# Reading an antibody interface with CyaY

The target is CyaY, an iron-sulfur cluster assembly protein from Spongiibacteraceae. Its site for this antibody Fv spans strands, loops and one face of a helix. Every structure here is a computer model, and every effect on binding is predicted from those models rather than measured.

Target sequence: MNDVEFNDNIDDLFATIEDAVDELDADVDCEISGGVLTLQCPDGSALIFSRQTATRELWLAARSGGFHYVWQNDEWYCARTEQTLADMLTEISREQIGEALQLN

Starting antibody: VH: QVQLVQSGAEVKKPGASVKVSCKASGYTFTDFKINWMRQAPGQGLEWMGWILPEDGETKYADKFQGRVTFTLDTSISTAYMELSRLRSDDTAVYYCARLGVGTKGFLYWGQGTLVTVSS VL: DVVMTQSPLSLPVTLGQPASISCRSSQSLLSSSGRTFLHWYLQKPGQSPQLLIYKVSNRVSGVPDRFSGSGSGTDFTLKISRVEAEDVGVYYCMQQTQEPATFGQGTKLEIK

Predicted structure:
Amino acid sequence: MNDVEFNDNIDDLFATIEDAVDELDADVDCEISGGVLTLQCPDGSALIFSRQTATRELWLAARSGGFHYVWQNDEWYCARTEQTLADMLTEISREQIGEALQLN
Amino acid sequence: QVQLVQSGAEVKKPGASVKVSCKASGYTFTDFKINWMRQAPGQGLEWMGWILPEDGETKYADKFQGRVTFTLDTSISTAYMELSRLRSDDTAVYYCARLGVGTKGFLYWGQGTLVTVSS
Amino acid sequence: DVVMTQSPLSLPVTLGQPASISCRSSQSLLSSSGRTFLHWYLQKPGQSPQLLIYKVSNRVSGVPDRFSGSGSGTDFTLKISRVEAEDVGVYYCMQQTQEPATFGQGTKLEIK
């Protein structure tokens, strides 16, 4: 995957996250700046999505830890947890937001 | 196509060590853990642990801790399992396997490597 | 470790008849994300295991629709609606909700 495809996939993901946040009942602030998407969660924590163009990775910082994802089979995949971003985010958002943030 | 190809059968004496290789192809080797399982003759499958090629992190099942070592040669997309201080009850077919994305199950398996330990 | 118990351990079946294999776990396989990582494998004679069903009920591409999985919590079932000669082998359930991954002891399906 080249840099153009990577950045397109990230832009699509960020748009998807914004749309999903707009559907939440919970009070979550979403800001995109400088290649980083930040969700300010009701419990005072944050979810931070950072594009890493040099390595073609997406990094997620959550209260439970840091994770990095690569594009595999039309999904964002984390080798360490062996979960897709969509699945992991469902779990993490229940913990930090109180409701599931569903990307699909 | 994802493939895992293992080294050939081995015959060892008690107290020796064995090293089984697993060569991966058809995907980016560093993106997925390689899991190791074994199956004694006529018996079920037993998980031994995994190695993450990205940084070399390993997890060993408690039963094998201290006797098994997982290593890598990323230049040839190959994982290795070495089992030391072999006993006759280590006689088994040893498998490497990789998860399928989205399935969470072991979708890809090596062909298996028979290790026979006899005195 | 989560203990997986299969029954029966030996299953002779007449061709064309249904078969059912039970798998029970020592604790719930429901993860905190609401998913259940219970999978079924077939090991045909002389072959490596092959994944048939993942996450309880999802067939792997190419697996015939005569295979189905069901269950929740601690109780799971693999069904074959009409057994064919190519279905002979040992069936394993496996859980991945908790590390270490653990397998059932296997069910040997044979044609009588």

Numbering runs sequentially along each chain, not by an antibody scheme. Antibody residues are marked heavy or light, and unmarked residues are CyaY's. Each candidate is compared with the reference, the best design so far.

## Around the Arg80 loop

The first candidate combines heavy Glu57→Tyr, heavy Lys104→Ser and light Gly34→Gln. The old residues, respectively, form a salt bridge with Arg80, hydrogen-bond to Glu82's backbone and graze Arg94. The modelled interaction gets much weaker. No reliable pose emerges, possibly because two polar anchors go at once.

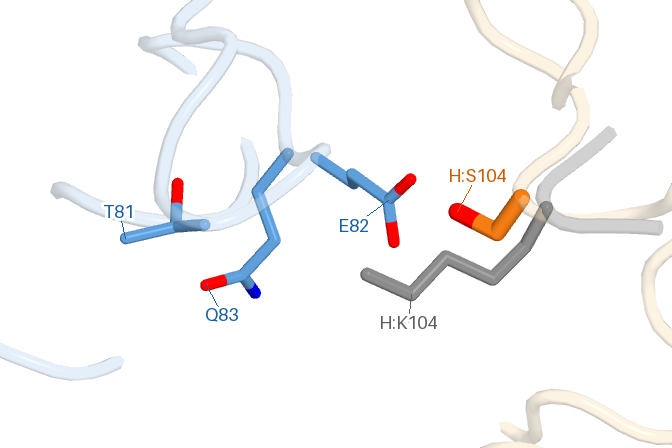
Heavy Lys104→Ser beside target Thr81, Glu82 and Gln83, with the old side chain gray, the new one orange and target residues blue. Dashes in these pictures mark polar contacts in a single prediction; the discussion ignores those that don't recur across predictions.

Next come heavy Phe32→Asn, heavy Leu52→Val and heavy Leu99→Met. The phenylalanine rests against Gln72 and Tyr77, the first leucine against Ala79 and Arg80, and the second against Glu82. The set is predicted to be very damaging. Without a dependable complex, no single edit can be blamed.

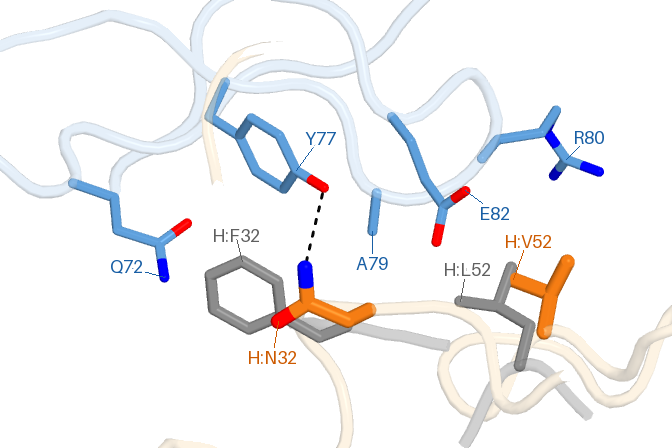
Heavy Phe32→Asn and heavy Leu52→Val near target Gln72, Tyr77, Ala79 and Arg80.

## The helix face and the strands

Heavy Leu99→Val, light Ser32→Gly and light Arg35→Asn replace a contact with Glu82, a hydrogen bond to Glu91 and a salt bridge to Asp87. The modelled interaction gets stronger, and this becomes the reference. Valine still meets Glu82, glycine's backbone hydrogen-bonds to Arg94, and asparagine to Asp87, although heavy Lys33 loses its Glu82 salt bridge. Smaller residues may let the loops settle more comfortably.

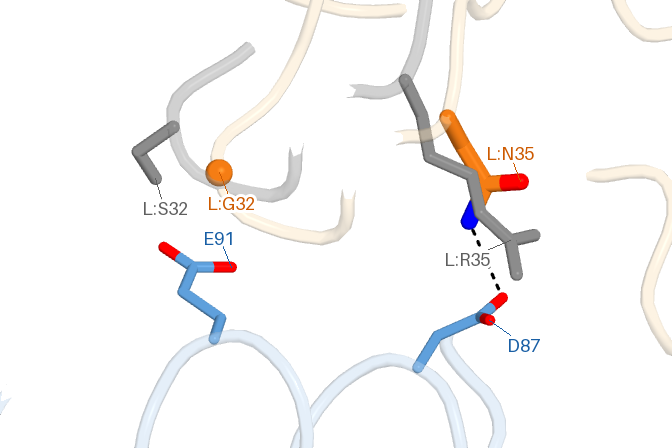
Light Ser32→Gly and light Arg35→Asn with target Asp87 and Glu91.

Heavy Asp31→Trp is paired with heavy Lys33→Phe. The aspartate touches Val70 and hydrogen-bonds to Gln72, while the lysine lies along Arg80 and Glu82, bonding to Arg80's backbone. The pair is expected to hurt badly. The antibody finds no convincing placement, perhaps because bulky rings cannot reproduce those polar contacts.

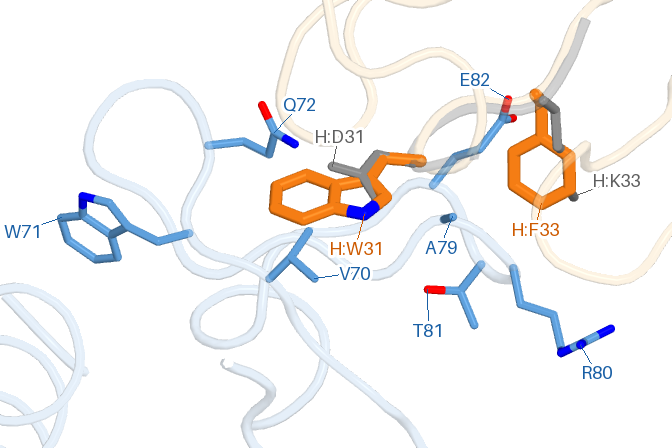
Heavy Asp31→Trp and heavy Lys33→Phe, overlaid on the reference pose near target Val70, Gln72, Arg80 and Glu82.

Another candidate carries heavy Phe32→Asn, light Gly32→Ser and light Ser33→Asp. Beforehand, phenylalanine contacts Gln72 and Tyr77, glycine bonds to Arg94, and serine touches Asp87. The combination is predicted to be advantageous, and all three edits carry forward.

The new serine hydrogen-bonds to Glu91 and the aspartate to Gln83. Asparagine only brushes the target, and heavy Asp31 loses its Gln72 bond. The added bonds may outweigh both those losses and the aspartate's closeness to acidic Asp87 and Glu91.

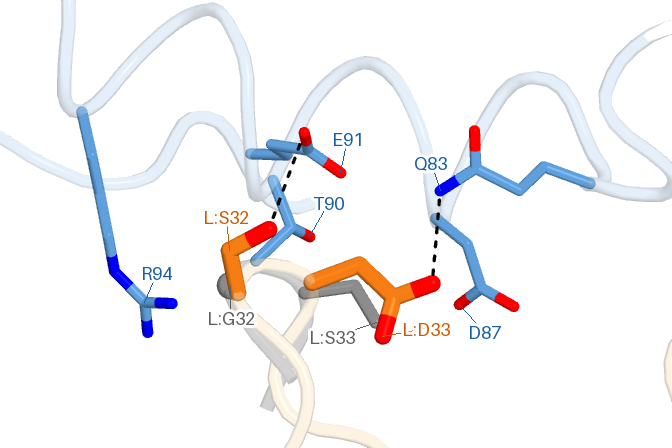
Light Ser33→Asp and light Gly32→Ser among target Gln83, Asp87, Glu91 and Arg94.

Heavy Asp31→Arg, light Ser32→Lys and light Asn35→Lys replace a loose contact around Val70 and hydrogen bonds to Glu91 and Asp87. This is predicted to be very harmful. No trustworthy pose results, suggesting that long positive side chains do not automatically suit an acidic surface.

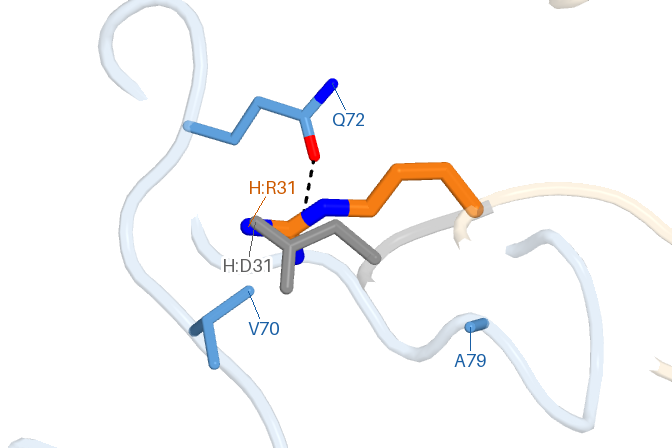
Heavy Asp31→Arg near target Val70, Gln72 and Ala79.

## The Tyr77 patch and its neighbours

Heavy Asp55→Lys alters a salt-bridge partner of Arg80, while heavy Val101→Ser alters a residue nestled against Gln72, Asn73, Glu75 and Tyr77. The modelled interaction gets far weaker, with no settled pose. Repulsion from Arg80 and lost nonpolar packing are both plausible causes.

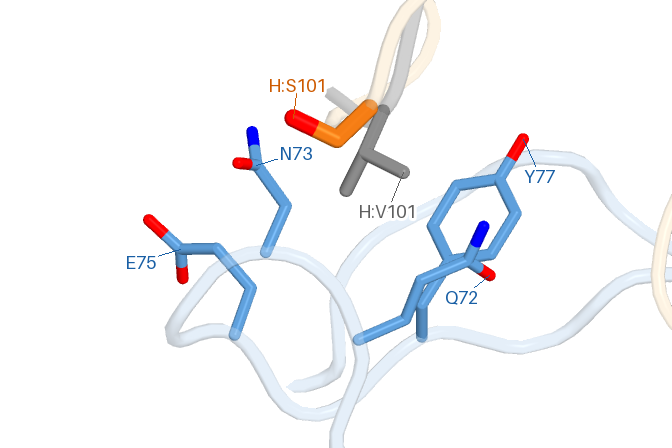
Heavy Val101→Ser, placed on the reference pose beside target Gln72, Asn73, Glu75 and Tyr77.

The next set is heavy Asp31→Thr, heavy Val99→Arg and heavy Val101→Asn. The aspartate skims the surface around Val70, and the valines contact Glu82 and the Tyr77 patch, respectively. These edits are expected to hurt severely. The pose is uncertain, but polar replacements may fit poorly where the compact valines sit.

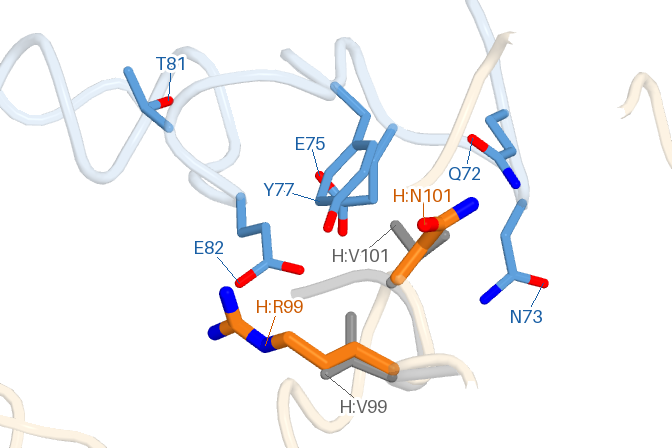
Heavy Val101→Asn and heavy Val99→Arg, overlaid on the reference pose near target Gln72, Tyr77 and Glu82.

Heavy Asn32→Phe and light Asp33→Ser restore two starting residues. The asparagine grazes Gln72, Tyr77 and Ala79, and the aspartate bonds to Gln83. The modelled interaction gets weaker. Phenylalanine again lies against Gln72 and Tyr77, heavy Asp31 regains its Gln72 bond, and serine touches Glu91. Losing the Gln83 bond may cost more than these contacts repay.

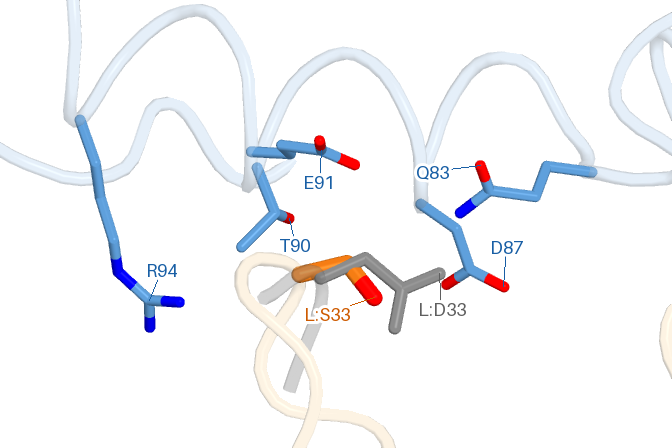
Light Asp33→Ser with target Gln83, Asp87 and Glu91.

## Glu82 and the surfaces on either side

Light Ser32→Gly and light Gln96→Lys change a hydrogen-bond partner of Glu91 and a residue just within reach of Glu82. The pair is predicted to be helpful and joins the reference. Glycine's backbone bonds to Arg94, and lysine forms a salt bridge with Glu82, from which heavy Val99 eases away. The new charge pair is a likely contributor, though it is not tested alone.

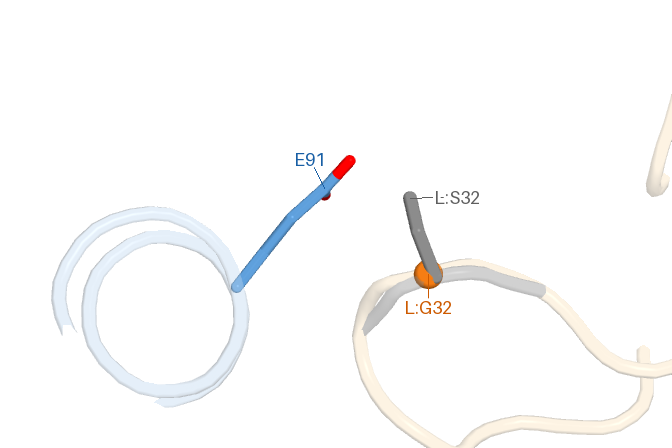
Light Ser32→Gly beside target Glu91.

Heavy Lys33→Tyr and light Lys96→His replace two lysines at Glu82, the first also bonded to Arg80's backbone. The change is predicted to be highly damaging. No clear pose forms, possibly because Glu82 loses two positive neighbours.

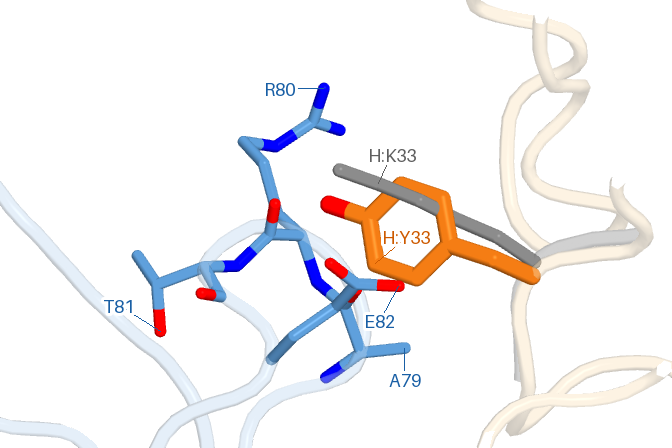
Heavy Lys33→Tyr, set on the reference pose near target Arg80, Thr81 and Glu82.

Heavy Asn32→Asp, heavy Leu52→Ile and light Gly34→Ala follow. Here asparagine hydrogen-bonds to Gln72, leucine covers Ala79 and Arg80, and glycine grazes Arg94. The modelled interaction gets much weaker.

Aspartate bonds to Tyr77, leaving Gln72 to heavy Arg98. Isoleucine keeps only Arg80, and alanine still grazes Arg94. Heavy Glu54 loses its Arg80 salt bridge and sits near heavy Glu57, so a disturbed acidic cluster may explain the drop.

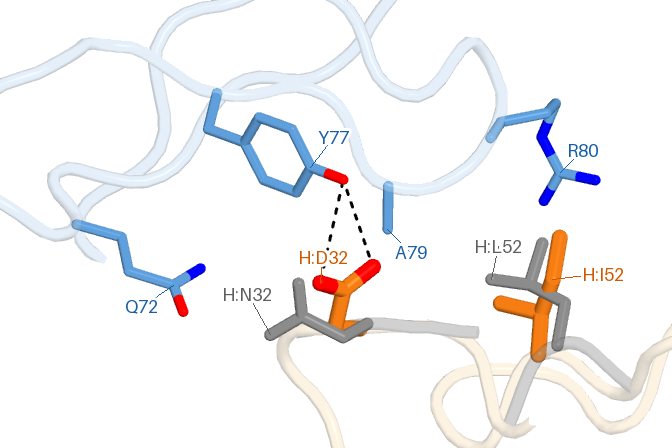
Heavy Asn32→Asp and heavy Leu52→Ile with target Gln72, Tyr77, Ala79 and Arg80.

Heavy Glu54→Gln comes with heavy Thr58→Ala and light Asp33→Ser. The glutamate engages His68 and Arg80, the threonine has no lasting target contact, and the aspartate bonds to Gln83. The trio is expected to hurt. Glutamine only skims Arg80, alanine stays out of contact, and serine touches Asp87. The missing salt bridge and hydrogen bonds are the probable cost.

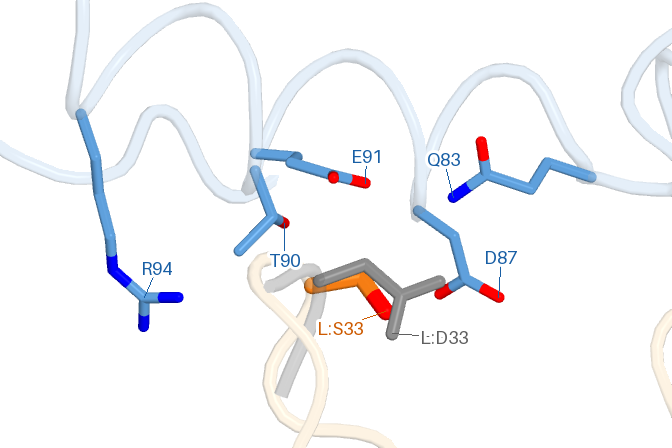
Light Asp33→Ser near target Gln83, Asp87 and Glu91.

Heavy Asn35→His, heavy Val99→Met and light Gly34→Gln enlarge residues with faint contacts: asparagine at Glu82, valine at Tyr77 and Glu82, and glycine at Arg94. The set is predicted to be tolerated, with no clear change, so the reference stands.

Histidine hydrogen-bonds to Glu82, methionine presses against it, and glutamine meets Arg94. These gains seem to be offset as heavy Lys104 loses its Glu82 contact, light Lys96 its salt bridge and light Gly32 its Arg94 bond.

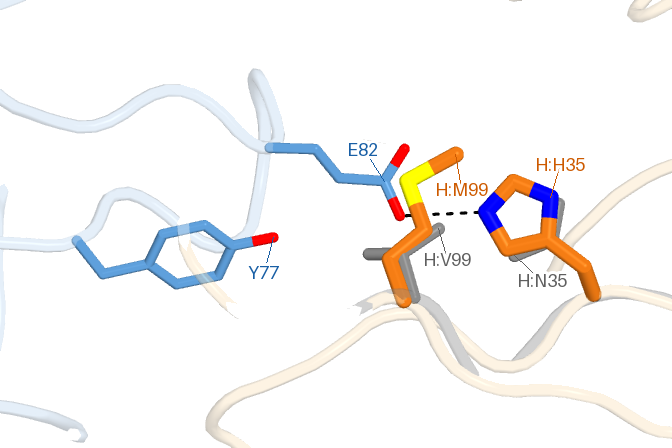
Heavy Val99→Met and heavy Asn35→His beside target Tyr77 and Glu82.

Heavy Asp55→Thr, light Gly32→Tyr and light Lys96→Asp replace residues bonded to Arg80, Arg94 and Glu82, respectively. The combination is predicted to be very harmful. It has no credible pose, plausibly because two salt bridges vanish and an acid replaces Glu82's partner.

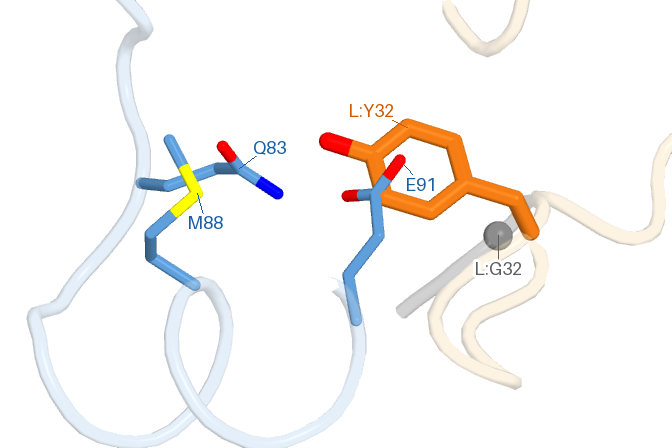
Light Gly32→Tyr, overlaid on the reference pose near target Gln83, Met88 and Glu91.

## The whole interface

The best design is the candidate that adds light Ser32→Gly and light Gln96→Lys. It also carries heavy Phe32→Asn, heavy Leu99→Val, light Ser33→Asp and light Arg35→Asn. Its interface is confidently predicted, and its modelled interaction is far stronger than the starting antibody's.

Final antibody: VH: QVQLVQSGAEVKKPGASVKVSCKASGYTFTDNKINWMRQAPGQGLEWMGWILPEDGETKYADKFQGRVTFTLDTSISTAYMELSRLRSDDTAVYYCARVGVGTKGFLYWGQGTLVTVSS VL: DVVMTQSPLSLPVTLGQPASISCRSSQSLLSGDGNTFLHWYLQKPGQSPQLLIYKVSNRVSGVPDRFSGSGSGTDFTLKISRVEAEDVGVYYCMQKTQEPATFGQGTKLEIK

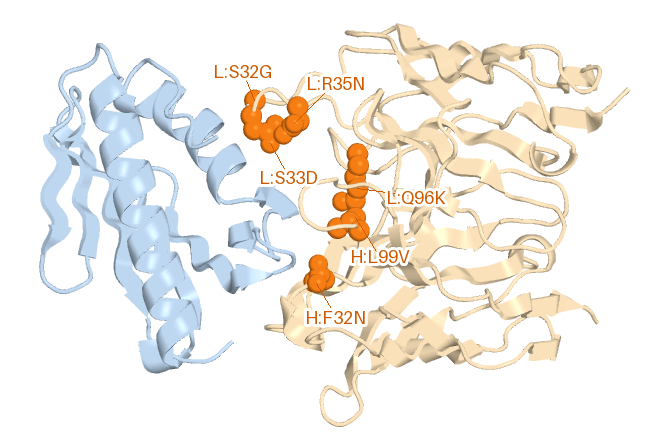
The whole complex, with CyaY pale blue, the antibody pale orange and side chains that differ from the start as orange spheres.

Because the edits come in groups, advice on single positions is inferred. The predictions favor matching charge locally: acidic heavy Glu54, heavy Asp55 and heavy Glu57 around target Arg80, and heavy Lys33, heavy Lys104 and light Lys96 around target Glu82. They also favor aliphatic packing, with heavy Leu52 over Ala79 and Arg80, and heavy Val101 on the Tyr77 patch.

Toward the helix, small hydrogen-bonding residues are preferred: light Gly32 for Arg94, light Asp33 for Gln83 and light Asn35 for Asp87. Heavy Asn32 plays a similar part at Gln72.

The predictions discourage combinations that strip or reverse the charges around Arg80 and Glu82, put an aromatic ring at heavy position 33, make heavy position 101 polar, or place large side chains at light position 32.